Mutating a minibinder against a stress-response barrel protein

The target is a stress-response A/B barrel domain-containing protein from Hyphomicrobiales.

Target sequence: MIQHCVFLRFKAAVQEAEKQAIYAAIADLKDVVPGMLEVKAGANVSPEGLASGYNDGFIVTFEDEMVRDYYLKHPKHVEVGERIVGATDGGLAGILVFDLAH

Starting minibinder: QKRFTEEEIEEILEQLRKMGYSPEELEYVRELARKLSAREAMREVYKRNPALGLLMMFIYAMIRSGVPPEQIAEYLKYFQ

The two are predicted to dock like this:
């Protein structure tokens, strides 16, 4: 099982509605990615002051690495990825990805 | 647990042949596709050749969605 963790530094001007639209677009991929199991999204609620500006994000649960790779290459994911890059502070620099296998 | 039909196997193999996969790779895919469930076959192919396994997943999804073979071939140019 794969936890695909995506942590985001959104631009200051990005509204909550746009963040939720991005998360909804990610969740919609469940309809076309067999073995995409769950999406959890929201704000970083850690009190430790160790977020380094990554104050929002989402976690996708995949059955395995094959499904994660299929998701990453899916045209609808490519579209949402471009939307995310446009919304993040510094583009790719505002995106931190951590994949946990268990 | 759903298995590929023979028609699905032949369409997958024809698409892969058009993309330039060798007769040896095509026979490997055919053997697994007949032996295993569709998901298991694609996973076993993916383990040996991730690109080939993912291609099988995309082709199969398009076949199940009713995409005609010539349109599938057109979409696959995007993934090269």
């Amino acid at each position: 099982m794969i936890q695909h963790c995506v942590f985001l530094r959104f631009k200051a001007a990005v509204q909550e509605a746009e963040k939720q639209a991005i998360y909804a677009a990610i969740a919609d991929l469940k309809d076309v990615v067999p073995g995409m199991l769950e999406v959890k999204a929201g704000a970083n609620v850690s009190p430790e002051g160790l977020a380094s500006g990554y104050n929002d994000g989402f976690i996708v649960t995949f059955e395995d690495e094959m499904v994660r790779d299929y998701y990453l290459k899916h045209p609808k994911h490519v579209e949402v990825g471009e939307r995310i890059v446009g919304a993040t502070d510094g583009g790719l620099a505002g995106i931190l990805v951590f994949d946990l296998a268990h | 647990q759903k298995r590929f039909t023979e028609e699905e196997i032949e369409e997958i193999l024809e698409q892969l042949r058009k993309m330039g996969y060798s007769p040896e790779e095509l026979e490997y895919v055919r053997e697994l596709a007949r032996k295993l469930s569709a998901r298991e076959a694609m996973r076993e192919v993916y383990k040996r050749n991730p690109a080939l396994g993912l291609l099988m997943m995309f082709i199969y999804a398009m076949i199940r969605s009713g995409v005609p073979p010539e349109q599938i071939a057109e979409y696959l140019k995007y993934f090269q």

Every structure here is predicted, and every verdict on binding comes from computed interface scores, not experiments.

What do Y46K and L54M do together? The binder's Y46, on helix 3, touches the target's E65 and M66 and hydrogen bonds to D69. Its L54, on helix 4, meets target M66, D69, Y70 and K73. The result is a large predicted loss, with no reliable bound structure. Either mutation could be responsible.

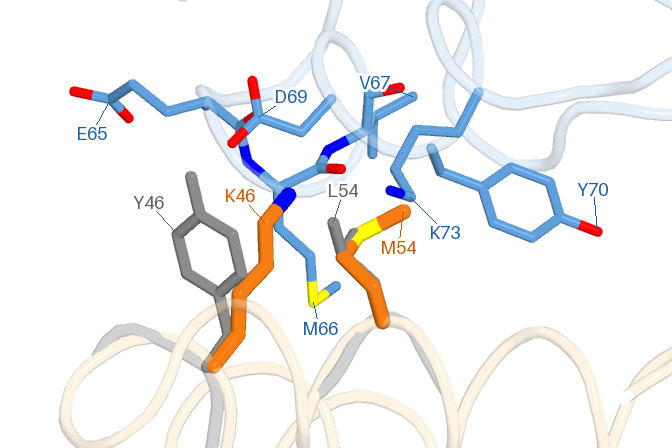
Y46K and L54M overlaid on the parent's pose near target M66, D69 and Y70, with old side chains gray, new ones orange and target residues blue. Only one of the repeated predictions is pictured each time, with dashes for its possible hydrogen bonds; the text goes by what most predictions agree on, which may be fewer bonds.

How does M57L fare? This helix 4 methionine rests against the target's M66 and Y70. The variant is far inferior by the score and cannot be placed on the target with confidence. Leucine is also hydrophobic, so its shorter, branched shape may be the problem.

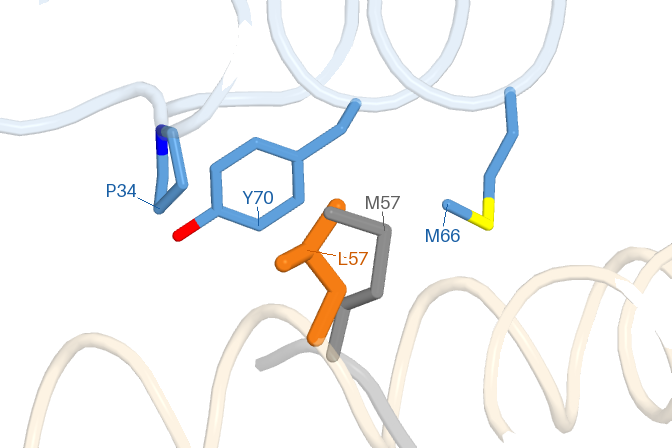
M57L beside target P34, M66 and Y70.

What about L54Q with M57F, replacing two residues that both touch target M66 and Y70? The score is essentially unchanged, and the starting design remains the parent sequence. Binder Q54 hydrogen bonds to the backbone of target M66, while F57 keeps methionine's partners and adds target P34 and V67. The binder's R39 and R43 gain salt bridges, but its Y46 lets go of target D69. These trades may cancel out.

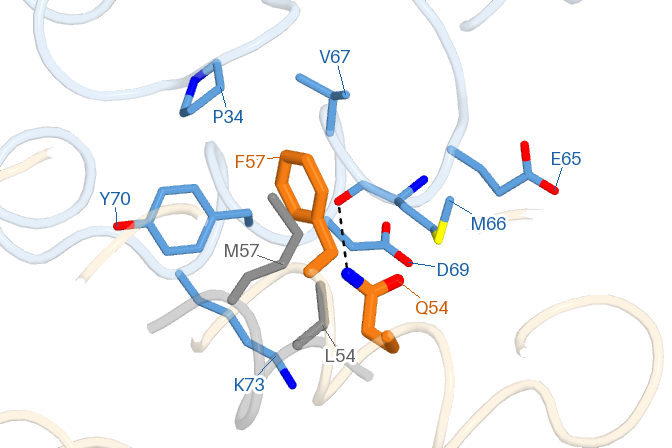
L54Q and M57F among target P34, M66, V67, D69 and Y70.

What happens when L54H is paired with F58K? The binder's F58 sits a helical turn from L54, against target Y70, K73 and H74. A large predicted loss follows, and the binding mode is uncertain. Making both positions polar may strip away too much packing, and lysine could repel target K73.

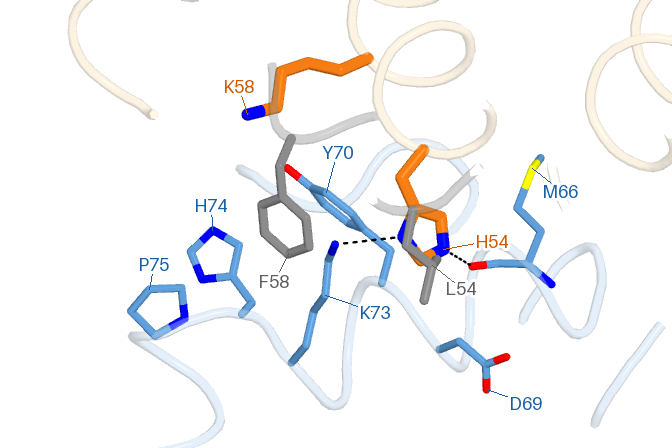
L54H and F58K facing target D69, Y70, K73 and H74.

How does A61Y compare? This helix 4 alanine only grazes the target's Y70. The variant is superior by the score and becomes the parent sequence. The new tyrosine reaches P34 in a target loop, and the gain plausibly reflects how well aromatic rings sit against proline.

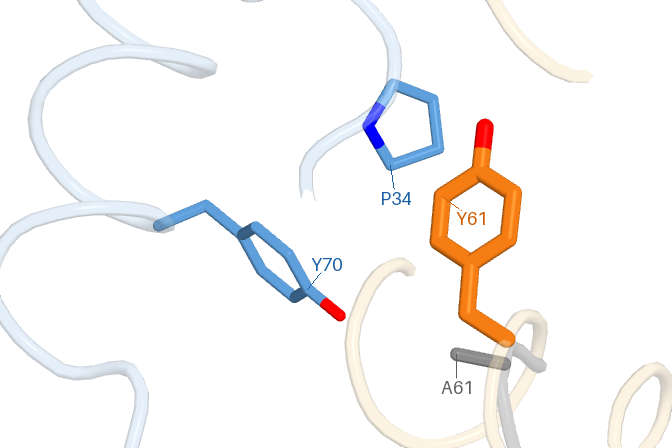
A61Y with target P34 and Y70.

What does M42R do to this new parent? The binder's M42, on helix 3, leans on target M66. The mutation brings a large predicted loss, and no convincing complex emerges. A charged group is probably costly to bury beside that nonpolar side chain.

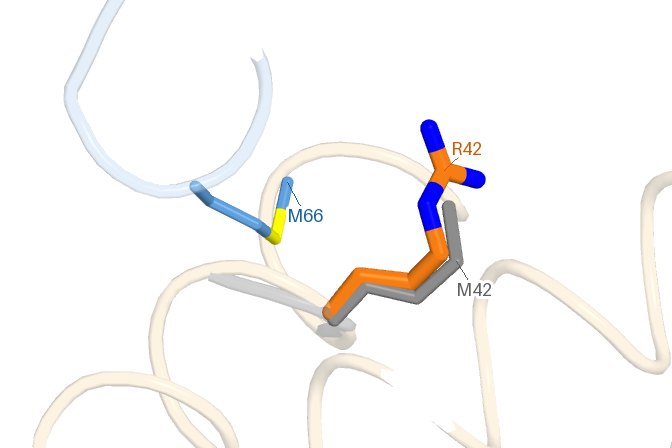
M42R overlaid on the parent's pose beside target M66.

And R39K with M57I? The binder's R39, on helix 3, forms a salt bridge with target E63 and a hydrogen bond to the backbone of target P34. Its M57 covers target M66 and Y70. By the score the pair is far inferior, and its placement is unresolved. Lysine has fewer hydrogen-bonding options than arginine and isoleucine less reach than methionine, but their effects cannot be separated here.

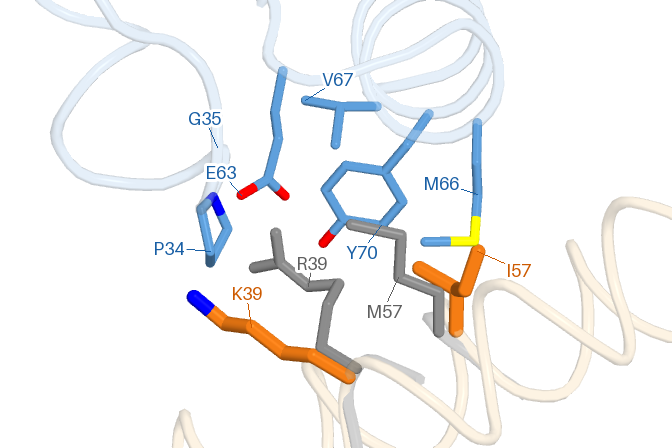
R39K and M57I overlaid on the parent's pose near target P34, E63, M66 and Y70.

What comes of F58H, which replaces the ring lying against target Y70, K73 and H74? It gives a large predicted gain and joins A61Y in the parent sequence. The histidine touches target Y70 and hydrogen bonds to it. The binder's Y61 and F79 now also meet that tyrosine, and F79 reaches target K73, although binder M42 leaves target M66. A smaller, polar ring seems to supply a bonding partner while letting its neighbors close in.

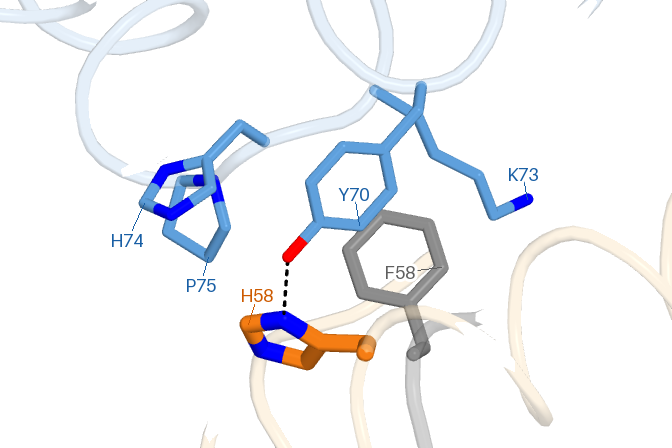
F58H next to target Y70, K73, H74 and P75.

Where do Y61L and F79W lead? The binder's Y61 touches target P34 and Y70, and its F79, in the terminal loop, touches target Y70, K73 and P75. The variant comes out about level and is not kept. Leucine holds the same partners, tryptophan loses target P75, and binder M42 regains target M66. Position 61 may not need an aromatic ring.

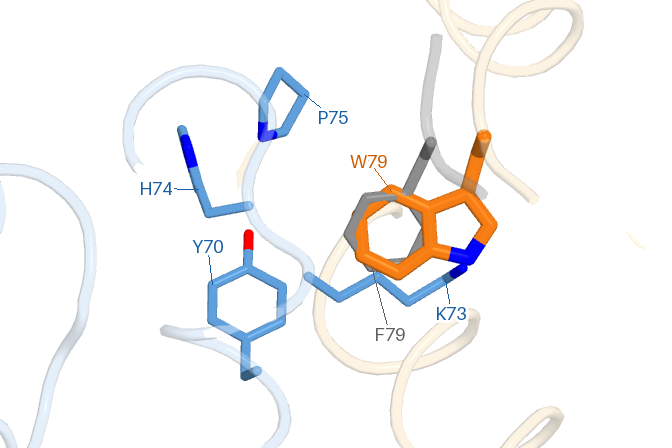
F79W near target Y70, K73, H74 and P75.

What is the effect of Y28F? This tyrosine sits on the binder's helix 2 and has no lasting contact with the target. The score hardly moves, so the parent sequence stands. Phenylalanine also stays clear of the interface, which probably explains why the hydroxyl matters so little.

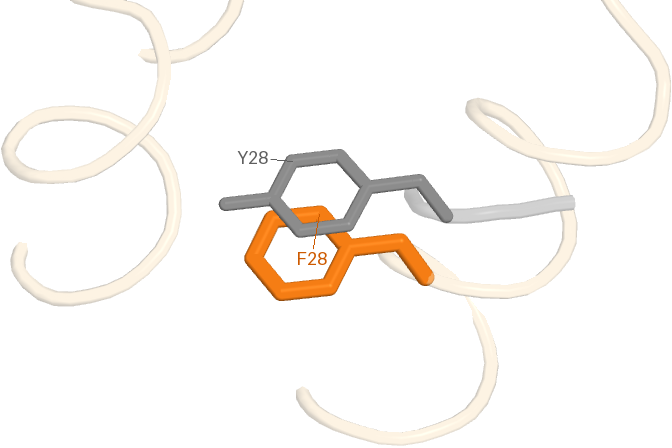
Y28F, with no target residue close enough to draw.

How about F79M, at the loop position facing target Y70, K73 and P75? Here the predicted loss is large. Methionine makes no stable contact, and binder H58 loses its hydrogen bond to target Y70, even as binder M42 returns to target M66. The ring at 79 may help hold this end of the interface in position.

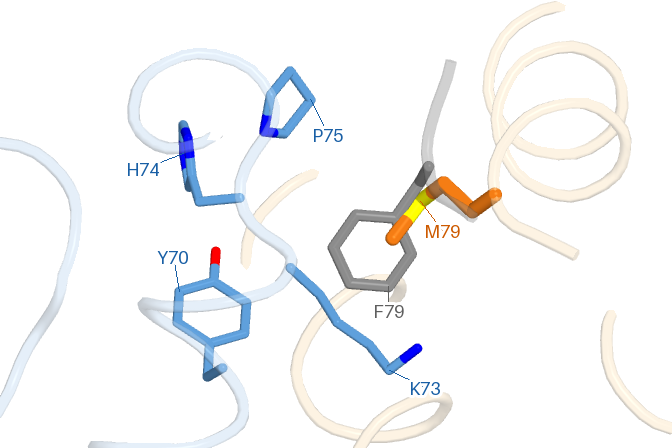
F79M with target Y70, K73, H74 and P75.

What if Y46W and F79Q come together? The binder's Y46 lies across target E65, M66 and D69, hydrogen bonding to the last, while its F79 covers target Y70, K73 and P75. This variant is far inferior by the score and yields no trustworthy structure of the complex. Losing the tyrosine hydroxyl, adding bulk or removing the loop's ring could each contribute.

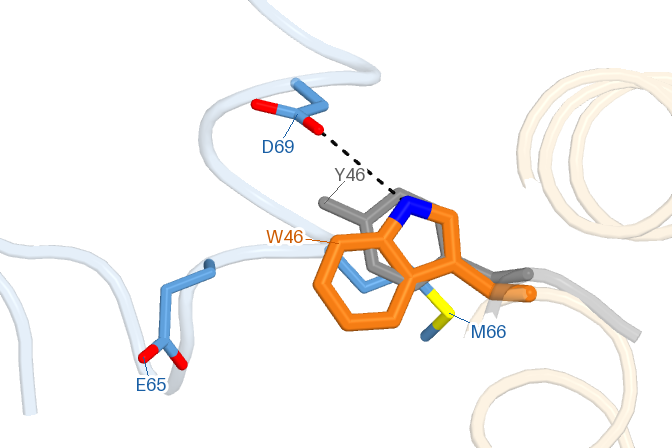
Y46W beside target E65, M66 and D69.

What does M57Y make of methionine's place against target M66 and Y70? The answer is a large predicted loss. Tyrosine keeps both partners and adds target P34, including a backbone hydrogen bond, and other binder residues gain some packing. However, binder Y61 loses target Y70 and binder F79 loses target P75. The bulky, hydroxyl-tipped ring may win its own contacts at their expense.

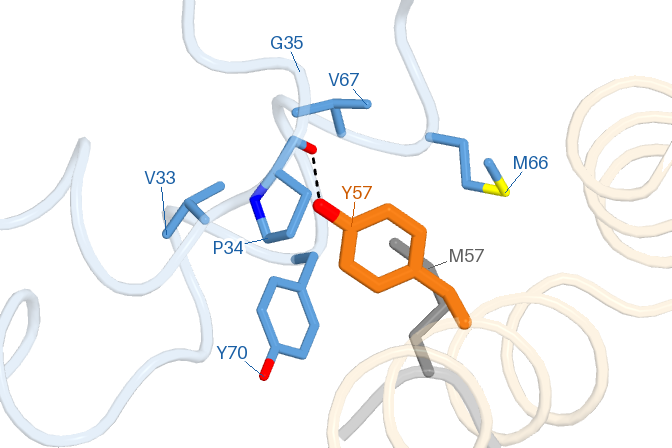
M57Y among target P34, M66, V67 and Y70.

How do M57I and F79Y perform? Both original residues touch target Y70, with the methionine also on target M66 and the phenylalanine on target K73 and P75. The score rates the variant far inferior, and its contacts cannot be read with confidence. Isoleucine is a reasonable suspect given the M57L result, though neither mutation is tested alone.

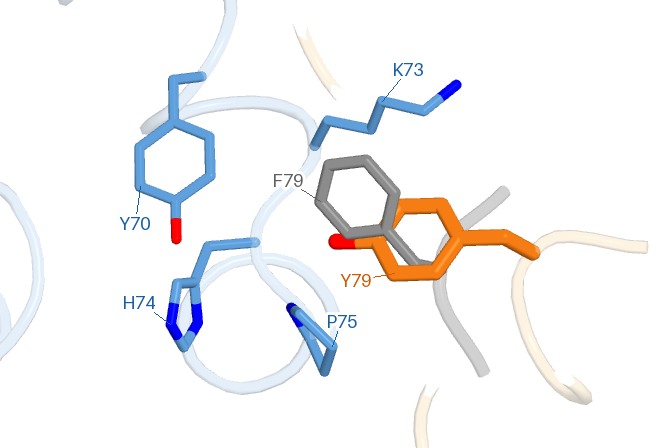
F79Y overlaid on the parent's pose near target Y70, K73, H74 and P75.

What follows from R43Y with Y75E? The binder's R43, on helix 3, forms salt bridges with target D64 and E65 and touches M66, while its Y75, on helix 5, has no consistent target contact. The pair produces a predicted gain, and both enter the parent sequence. Binder Y43 lies against target E65 and M66 and hydrogen bonds to E65, while binder E75 remains off the interface. A ring that combines packing with a polar tip may suit this spot better than a charge, although a contribution from Y75E cannot be excluded.

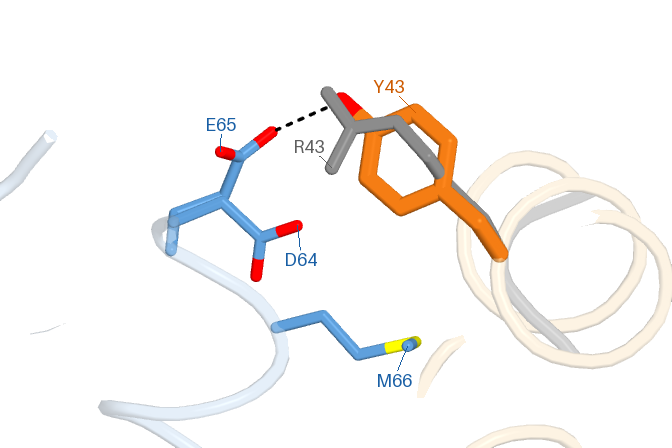
R43Y facing target D64, E65 and M66.

And what of M42Q? In this parent sequence, the binder's M42 again touches target M66. The variant is inferior by the score and is dropped. Glutamine touches the same residue, so the contacts alone do not explain the loss. Its polar amide may simply be a poorer neighbor for methionine.

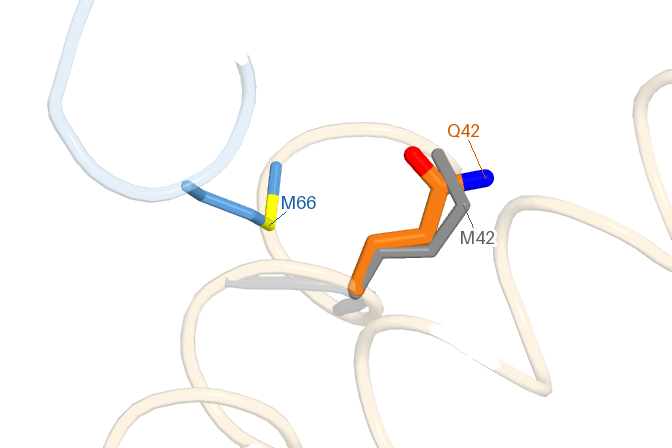
M42Q beside target M66.

The best design overall carries R43Y, F58H, A61Y and Y75E. It is far superior to the starting design by the score, and its interface is predicted with confidence.

Final sequence: QKRFTEEEIEEILEQLRKMGYSPEELEYVRELARKLSAREAMYEVYKRNPALGLLMMHIYYMIRSGVPPEQIAEELKYFQ

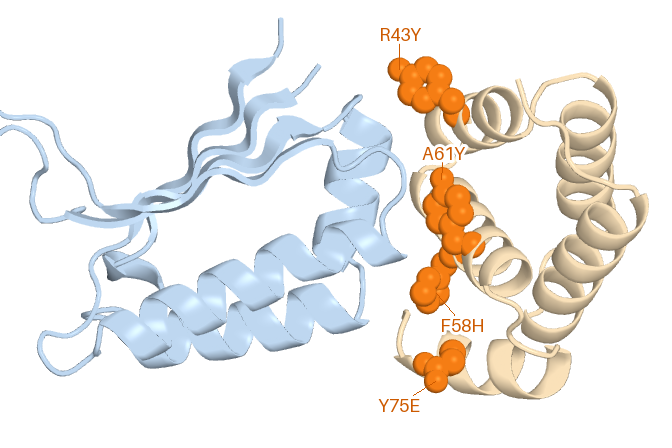
The final complex, with the target pale blue, the binder pale orange and side chains that differ from the start as orange spheres.

The predictions favor a binder that surrounds the target's M66 and Y70 with nonpolar and aromatic side chains, backed by a few polar bonds. On the binder's helix 3, that means arginine at 39 for target E63 and D64, methionine at 42 against target M66, and tyrosines at 43 and 46 that cover M66 while hydrogen bonding to target E65 and D69, respectively.

Around target Y70, they favor binder leucine at 54, methionine at 57 and a hydrogen-bonding histidine at 58. Position 61 benefits from a side chain that reaches target P34, and position 79 appears to need a ring against target Y70 and K73. Tyrosine and phenylalanine fill those two roles, with leucine and tryptophan about equal as a pair.

The changes to avoid, on these predictions, are arginine or glutamine at binder position 42, leucine or tyrosine at 57 (and probably isoleucine), and methionine at 79. Lysine at 39, 46 or 58 is also suspect, although each appears only alongside another mutation.